# Designing a minibinder against an archaeal transcriptional regulator

The site on this archaeal transcriptional regulator poses a problem of charge and shape. Lysines, arginines and asparagines surround a few nonpolar side chains, so a binder must repay the cost of displacing water from polar groups while fitting a surface of helices, strands and loops. All structures here are models, and every gain, loss or absence of change is a computational estimate, not a measurement.

Target sequence: MDTKTITKPKLTMEAYMELSKKWAVFLLKDMFLGAKRFNDFLEVHPEISNRVLSDQLKGLEKYGYIKKIIVSTTPLKAEYELDELGLSLNKMLYEKAMWAIKHGLGSRNDNYFKGKDIEKAFGIKK

Starting binder, 88 residues: PSGRDSPAARREMAELRRLLSELLRQVSDPEVKAAVESAMEYPGKESAGNVHDSLGADQPDQADRPEIRALMRRIQRAGDRTERADAQ

A model of the two together, with the target as the first chain:
């Protein structure tokens, strides 16, 4: 069995359309800014239901935008991190965030990430 | 030792173990089961968060139930008592 076939999801219209789901782009942005655990996303976006958040994180994981990793087994602790496809969105998401800030379209929860160096968080080299 | 081993503290720990055992029988996802088992062994803020994280991620309809939130607070309180005992 070829491990490439098992470990790399197809890049298809379905994977691309995953970014059109209501929270997908915001969840990826939050991860660049430091969100790691399921409840971090709920704190940033208290209006998201557990059902919707679970479904959208699973979709992002399925298509290679993010991955879930075990960081401790005593006690069990899991975190989400950006995976290959998610990391590749850094410049697009940075420009979107800067555009939103410029036009006063920021989130009510911007204080959650207050003090973050946005350029560093997105890996923007000057 | 009387505050940490009071009849009230023993009742609280007994109720916590009962609730975690019941939750363990109700959940089906392997990661959720592992998180609950870990909280039984290592109660505290971290394991409470891990149980809630795993419920939200894999069995999300359960994560909003009032008894789950109360259970998370109980796990956290149990860990606070353990941490104080270990520090002494």
């Amino acid at each position: 069995m070829d491990t490439k076939t098992i470990t790399k999801p197809k890049l298809t219209m379905e994977a691309y359309m995953e970014l059109s789901k209501k929270w997908a782009v915001f969840l990826l942005k939050d991860m660049f800014l430091g969100a790691k655990r399921f409840n971090d996303f709920l704190e940033v976006h208290p209006e998201i239901s557990n059902r919707v958040l679970s479904d959208q994180l699973k979709g992002l994981e399925k298509y290679g935008y993010i991955k879930k990793i075990i960081v401790s087994t005593t006690p069990l602790k899991a975190e989400y991190e950006l995976d290959e496809l998610g990391l590749s969105l850094n410049k697009m998401l940075y420009e979107k965030a800067m555009w939103a800030i410029k036009h006063g379209l920021g989130s009510r929860n911007d204080n959650y990430f207050k003090g973050k160096d946005i350029e560093k968080a997105f890996g923007i080299k000057k | 030792p009387s505050g940490r081993d009071s009849p009230a503290a023993r009742r609280e720990m007994a109720e916590l173990r009962r609730l975690l055992s019941e939750l363990l029988r109700q959940v089906s996802d392997p990661e959720v089961k592992a998180a609950v088992e870990s909280a039984m062994e290592y109660p505290g803020k971290e394991s409470a968060g891990n149980v809630h994280d795993s419920l939200g991620a894999d069995q999300p309809d359960q994560a909003d139930r009032p008894e789950i939130r109360a259970l998370m607070r109980r796990i956290q309180r149990a860990g606070d008592r353990t941490e104080r005992a270990d520090a002494q």

Initially, binder helix 2 and the following loop meet target K68 and the T74–L76 loop. Helix 3 runs past target R37, F38 and N39, and helix 4 lies against target N50, R51 and S54. Each design mutates the binder and is compared with the incumbent, the best design so far.

## 1. G56→H

G56→H is expected to reduce affinity sharply. The glycine, in helix 3, only grazes target F38, N50 and S54, and with histidine the binder cannot be placed reliably. There may be too little room for a ring.

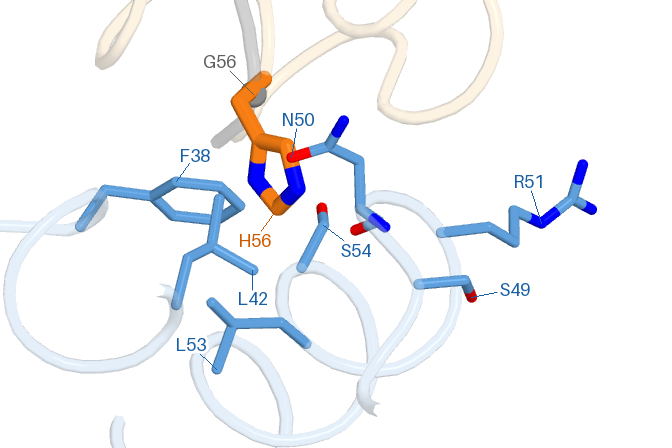
G56→H overlaid on the earlier pose near target F38, N50 and S54, with the old side chain gray, the new one orange and target residues blue. Dashes in these pictures mark polar contacts in a single prediction; the discussion ignores those that don't recur across predictions.

## 2. D64→N

D64→N is predicted to destabilize the complex greatly. The helix 4 aspartate hydrogen-bonds to target N50, whereas the mutant has no dependable binding mode. Asparagine is similar in size, which suggests that the charged hydrogen-bond acceptor matters.

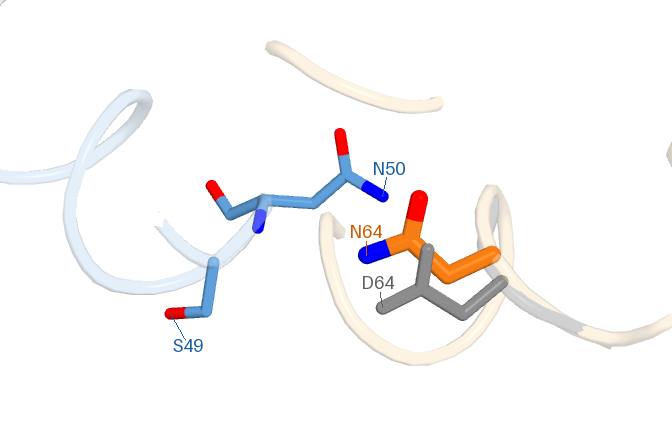
D64→N overlaid on the earlier pose beside target S49 and N50.

## 3. E46→M and A63→Q

Together, E46→M and A63→Q are expected to reduce affinity severely. E46, in helix 3, lies against target P75 and forms a salt bridge with K77, while A63, in helix 4, rests on target N50. The mutant's placement is uncertain. Either lost charge or added bulk could be responsible.

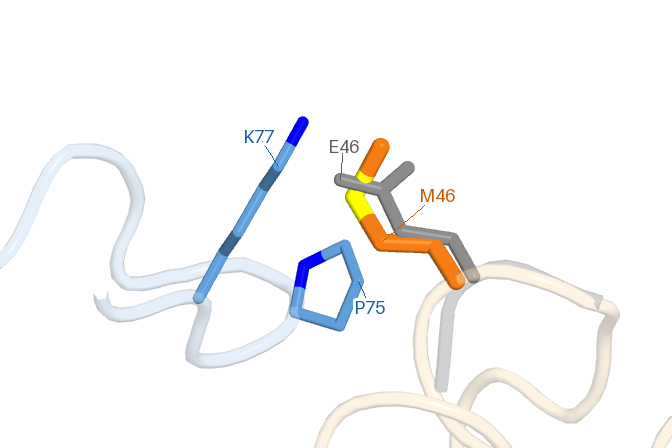
E46→M overlaid on the earlier pose near target P75 and K77.

## 4. D53→T

With D53→T, the complex is predicted to be far less stable. This helix 3 aspartate contacts target F38, pairs with R37, and hydrogen-bonds to the backbone and side chain of N39. Neutral, branched threonine probably cannot reproduce that network, and no convincing arrangement emerges.

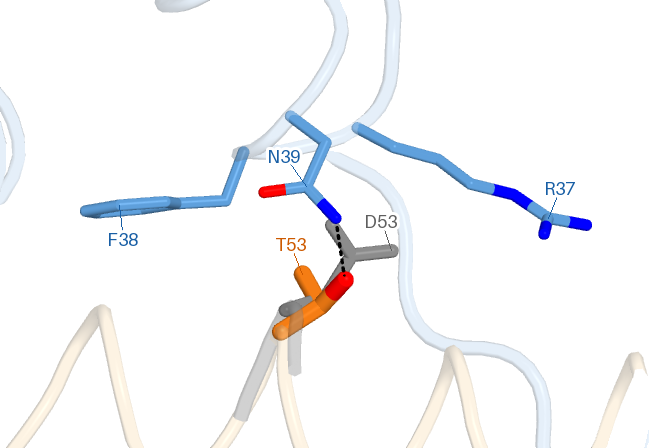
D53→T beside target R37, F38 and N39.

## 5. D61→T

D61→T brings a large expected reduction in affinity. Threonine cannot form the salt bridge that links this helix 4 aspartate to target R51, which may explain why the binder's position becomes uncertain.

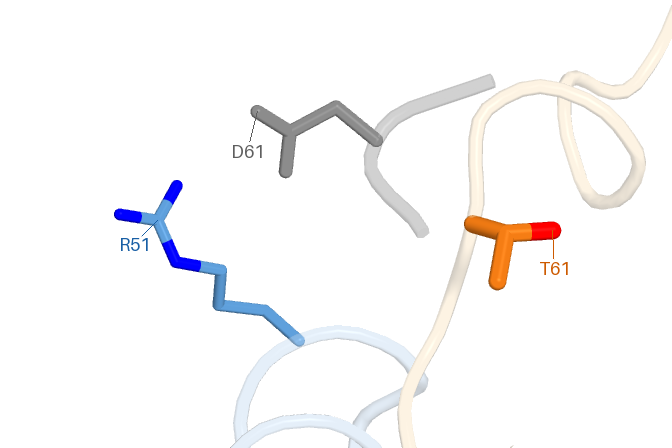
D61→T overlaid on the earlier pose near target R51.

## 6. D64→E

D64→E is predicted to destabilize the complex severely. Aspartate's hydrogen bond to target N50 gives way to a poorly defined interface, although the charge is retained. Read alongside design 2, this suggests that the position needs both a carboxylate and a short reach.

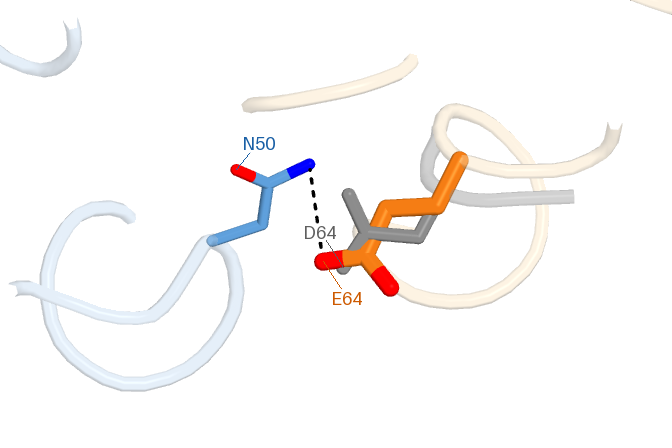
D64→E beside target N50.

## 7. D58→E

D58→E is expected to enhance affinity. At the end of helix 3, aspartate forms a salt bridge with target K68. Glutamate keeps it and also engages target K58, plausibly because the extra methylene brings both lysines within reach. This design becomes the incumbent.

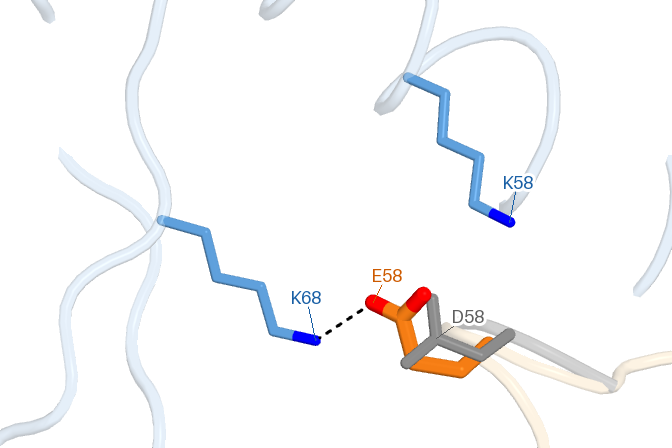
D58→E with target K58 and K68.

## 8. D53→H

D53→H is expected to reduce affinity. Histidine stays against target R37 and F38, reaches A78 and Y80, and hydrogen-bonds to the backbones of F38 and A78. These additions apparently do not repay the lost salt bridge to R37 and hydrogen bonds to N39.

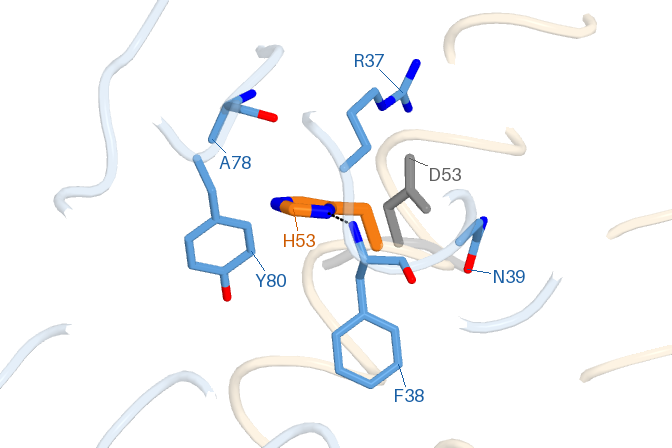
D53→H among target R37, F38, N39, A78 and Y80.

## 9. D53→W

D53→W is predicted to destabilize the complex. Tryptophan lies against target R37, F38, A78 and Y80 but makes none of aspartate's polar bonds. Large rings evidently fit here, so missing charge and hydrogen bonds are the likelier explanation.

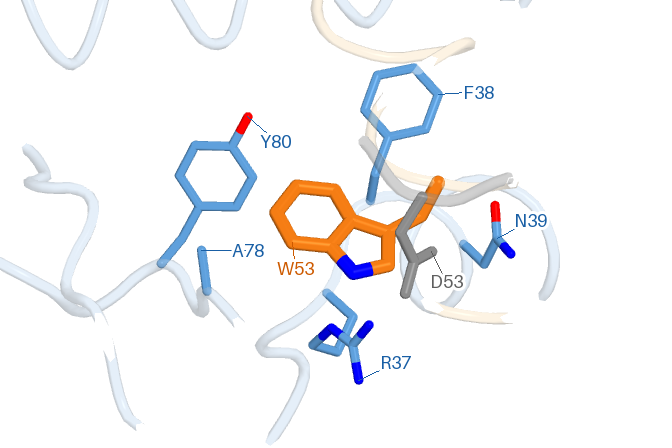
D53→W among target R37, F38, N39, A78 and Y80.

## 10. E46→D and H52→V

Combining E46→D and H52→V in helix 3 is expected to reduce affinity greatly. In the incumbent, E46 only brushes target P75, and H52 hydrogen-bonds to target N39. The mutant has no reliable placement. Valine loses that bonding capacity and both replacements suit a helix modestly at best, but their effects cannot be separated.

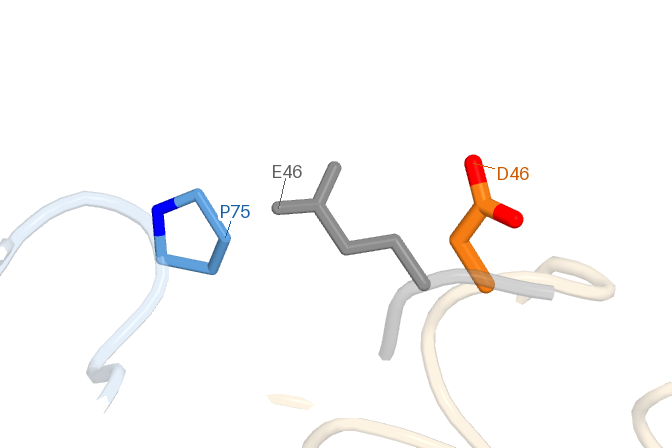
E46→D overlaid on the earlier pose near target P75.

## 11. H52→F

H52→F is predicted to stabilize the complex greatly. Histidine's hydrogen bond to target N39 disappears, as does one from binder D53 to N39, and phenylalanine makes no persistent target contact in this model. The contacts do not explain the gain, though it suggests that histidine's bond is dispensable. F52 joins E58 in the incumbent.

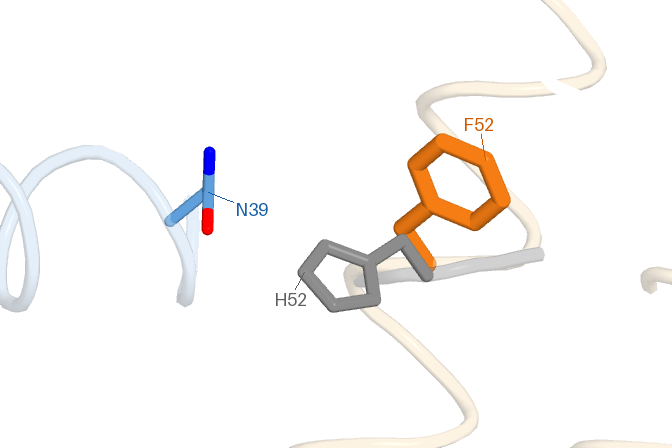
H52→F beside target N39.

## 12. G56→R

G56→R is expected to reduce affinity sharply. Unlike glycine, arginine presses against target F38, N39, L42 and N50, and hydrogen-bonds to N39. Binder E31 also gains contact with target K68, and binder N50 bonds to the target A78 backbone. However, binder D53 loses its packing against target R37 and its bond to the N39 backbone, while binder P60 leaves target S54. As with histidine, bulk here probably displaces well-seated neighbors.

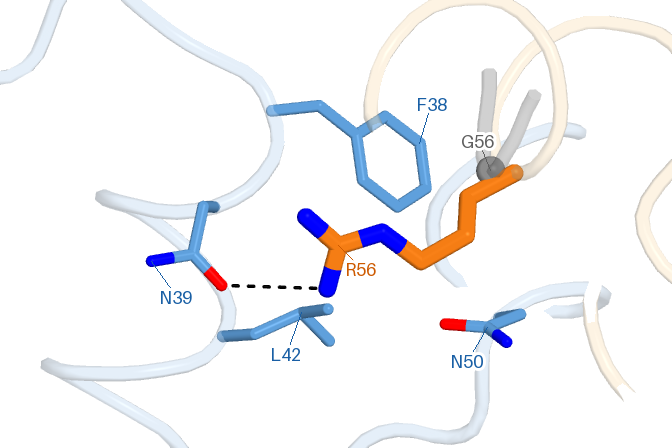
G56→R among target F38, N39, L42 and N50.

## 13. P60→M

For P60→M, a large destabilization is predicted. Proline sits against target N50, R51 and S54, and methionine leaves the binding mode unresolved. The compact ring may both fit this surface and fix the start of helix 4.

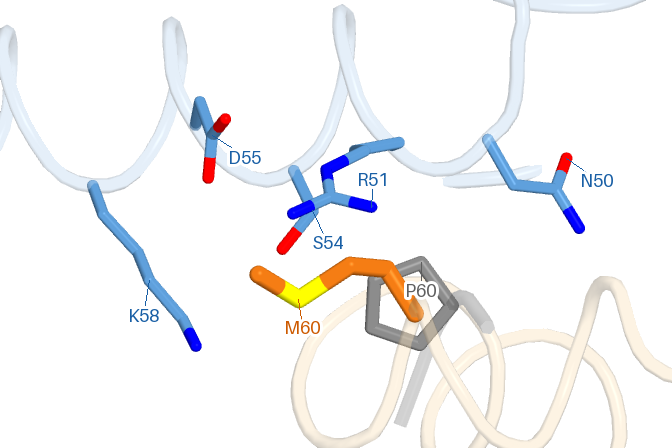
P60→M near target N50, R51 and S54.

## 14. I68→M and D86→Y

Jointly, I68→M and D86→Y are expected to enhance affinity. Neither helix 5 position has lasting contact with the target, before or after. Elsewhere, binder D53 regains its hydrogen bond to target N39, binder A63 settles against target N50, and binder D64 bonds to that residue's backbone. The effect may be indirect, and neither mutation can be credited alone. Both pass into the incumbent.

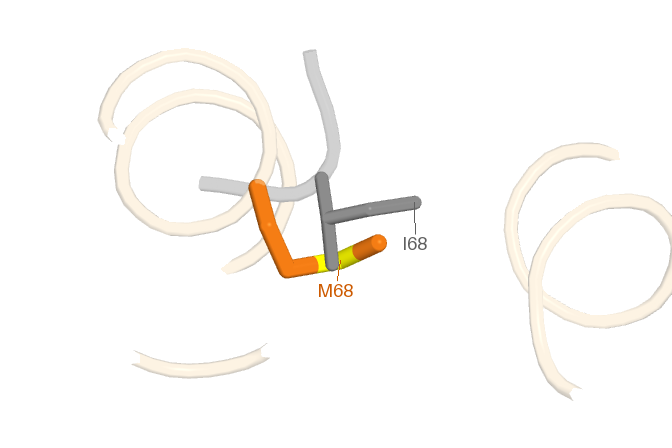
I68→M, with no target residue close enough to be drawn.

## 15. N50→D

N50→D in binder helix 3 is predicted to destabilize the complex. Aspartate stays against target K77 but trades asparagine's hydrogen bond to the L76 backbone for a salt bridge with R37. Although binder E31 gains contact with target L76, binder S38 loses its hold there and binder Y42 leaves target T74. The new charge pair seems not to compensate for a looser grip on this loop.

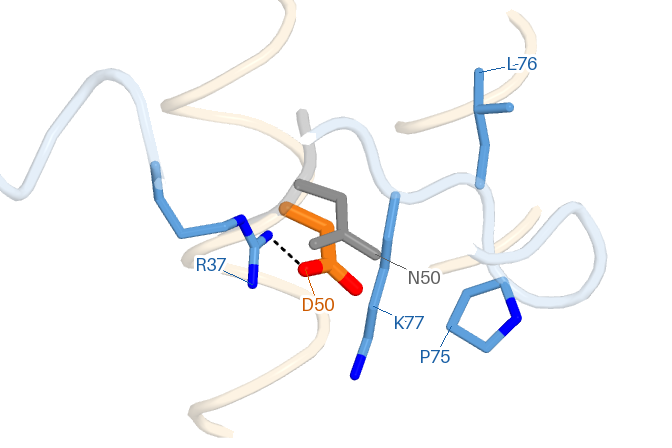
N50→D near target R37, P75, L76 and K77.

## 16. A63→V and D64→N

The pair A63→V and D64→N is expected to reduce affinity greatly. In the incumbent, both positions lie against target N50, and D64 hydrogen-bonds to its side chain and to the backbones of target N50 and R51. The replacements merely skim N50. Design 2 suggests that D64→N could suffice for the loss, leaving valine's share unknown.

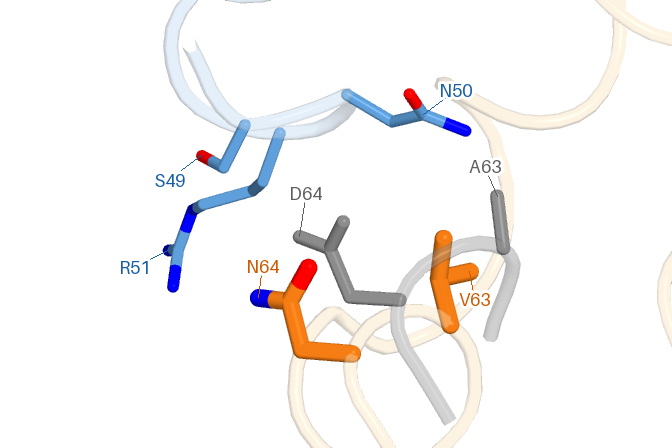
A63→V and D64→N near target S49, N50 and R51.

## 17. P60→Q and D64→Q

P60→Q with D64→Q is predicted to destabilize the complex severely. Proline's fit against target N50, R51 and S54 and aspartate's hydrogen bonds give way to an uncertain arrangement. Both positions have resisted substitution separately, so either mutation could contribute.

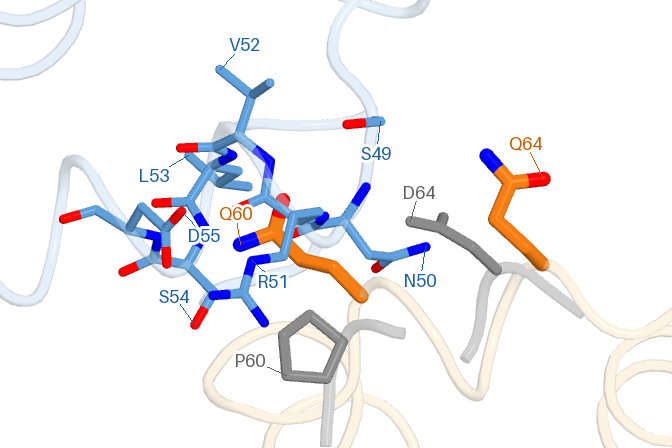
P60→Q and D64→Q overlaid on the earlier pose near target N50, R51 and S54.

## 18. A57→M

A57→M carries a large expected reduction in affinity. This helix 3 alanine rests on target F38 while its backbone hydrogen-bonds to target S54. With methionine the binder cannot be positioned reliably, perhaps because the longer side chain prevents so close an approach.

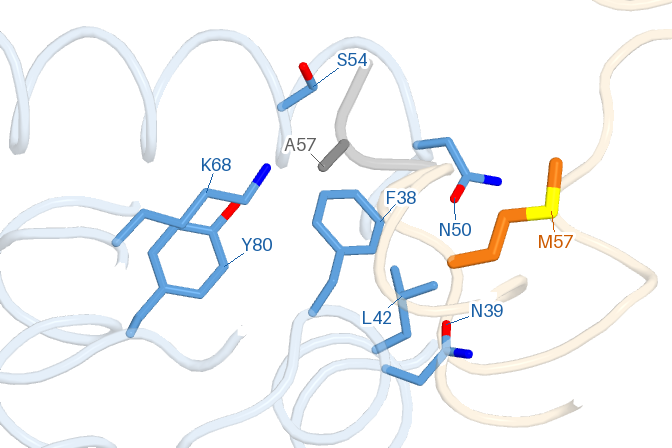
A57→M overlaid on the earlier pose near target F38 and S54.

## The resulting binder

Design 14 is the best overall, carrying H52→F, D58→E, I68→M and D86→Y. It is predicted to form a much more stable complex than the starting binder, with a confidently modelled interface in which F52 now lies against target N39.

Final sequence: PSGRDSPAARREMAELRRLLSELLRQVSDPEVKAAVESAMEYPGKESAGNVFDSLGAEQPDQADRPEMRALMRRIQRAGDRTERAYAQ

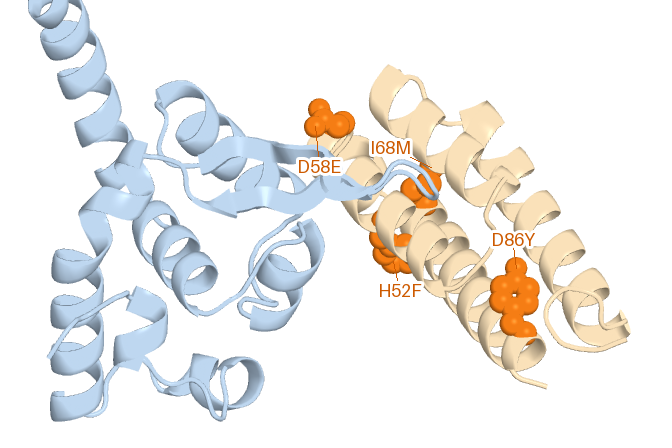
The final complex, with the target pale blue, the binder pale orange and side chains that differ from the start shown as orange spheres.

## What the target asks of a binder

The predictions favor carboxylates of the right length: binder D53 for target R37 and N39, D61 for R51, D64 for N50 and the adjoining backbone, and the longer E58 for K58 and K68. Between them, they favor compact binder residues, namely G56, A57 and P60, against target F38, N50 and S54.

At the target's T74–K77 loop, binder N50 is preferred as an amide, alongside S38, Y42 and S47. Those last three, like E31 opposite target K68, are untested, while E46 and A63 change only in pairs. Phenylalanine is favored over histidine at binder position 52, and M68 with Y86 is favored as a pair, for reasons that remain uncertain.

The predictions argue against neutralizing the key acids, lengthening D64, enlarging the close-fitting residues, or adding contacts at the expense of established hydrogen bonds.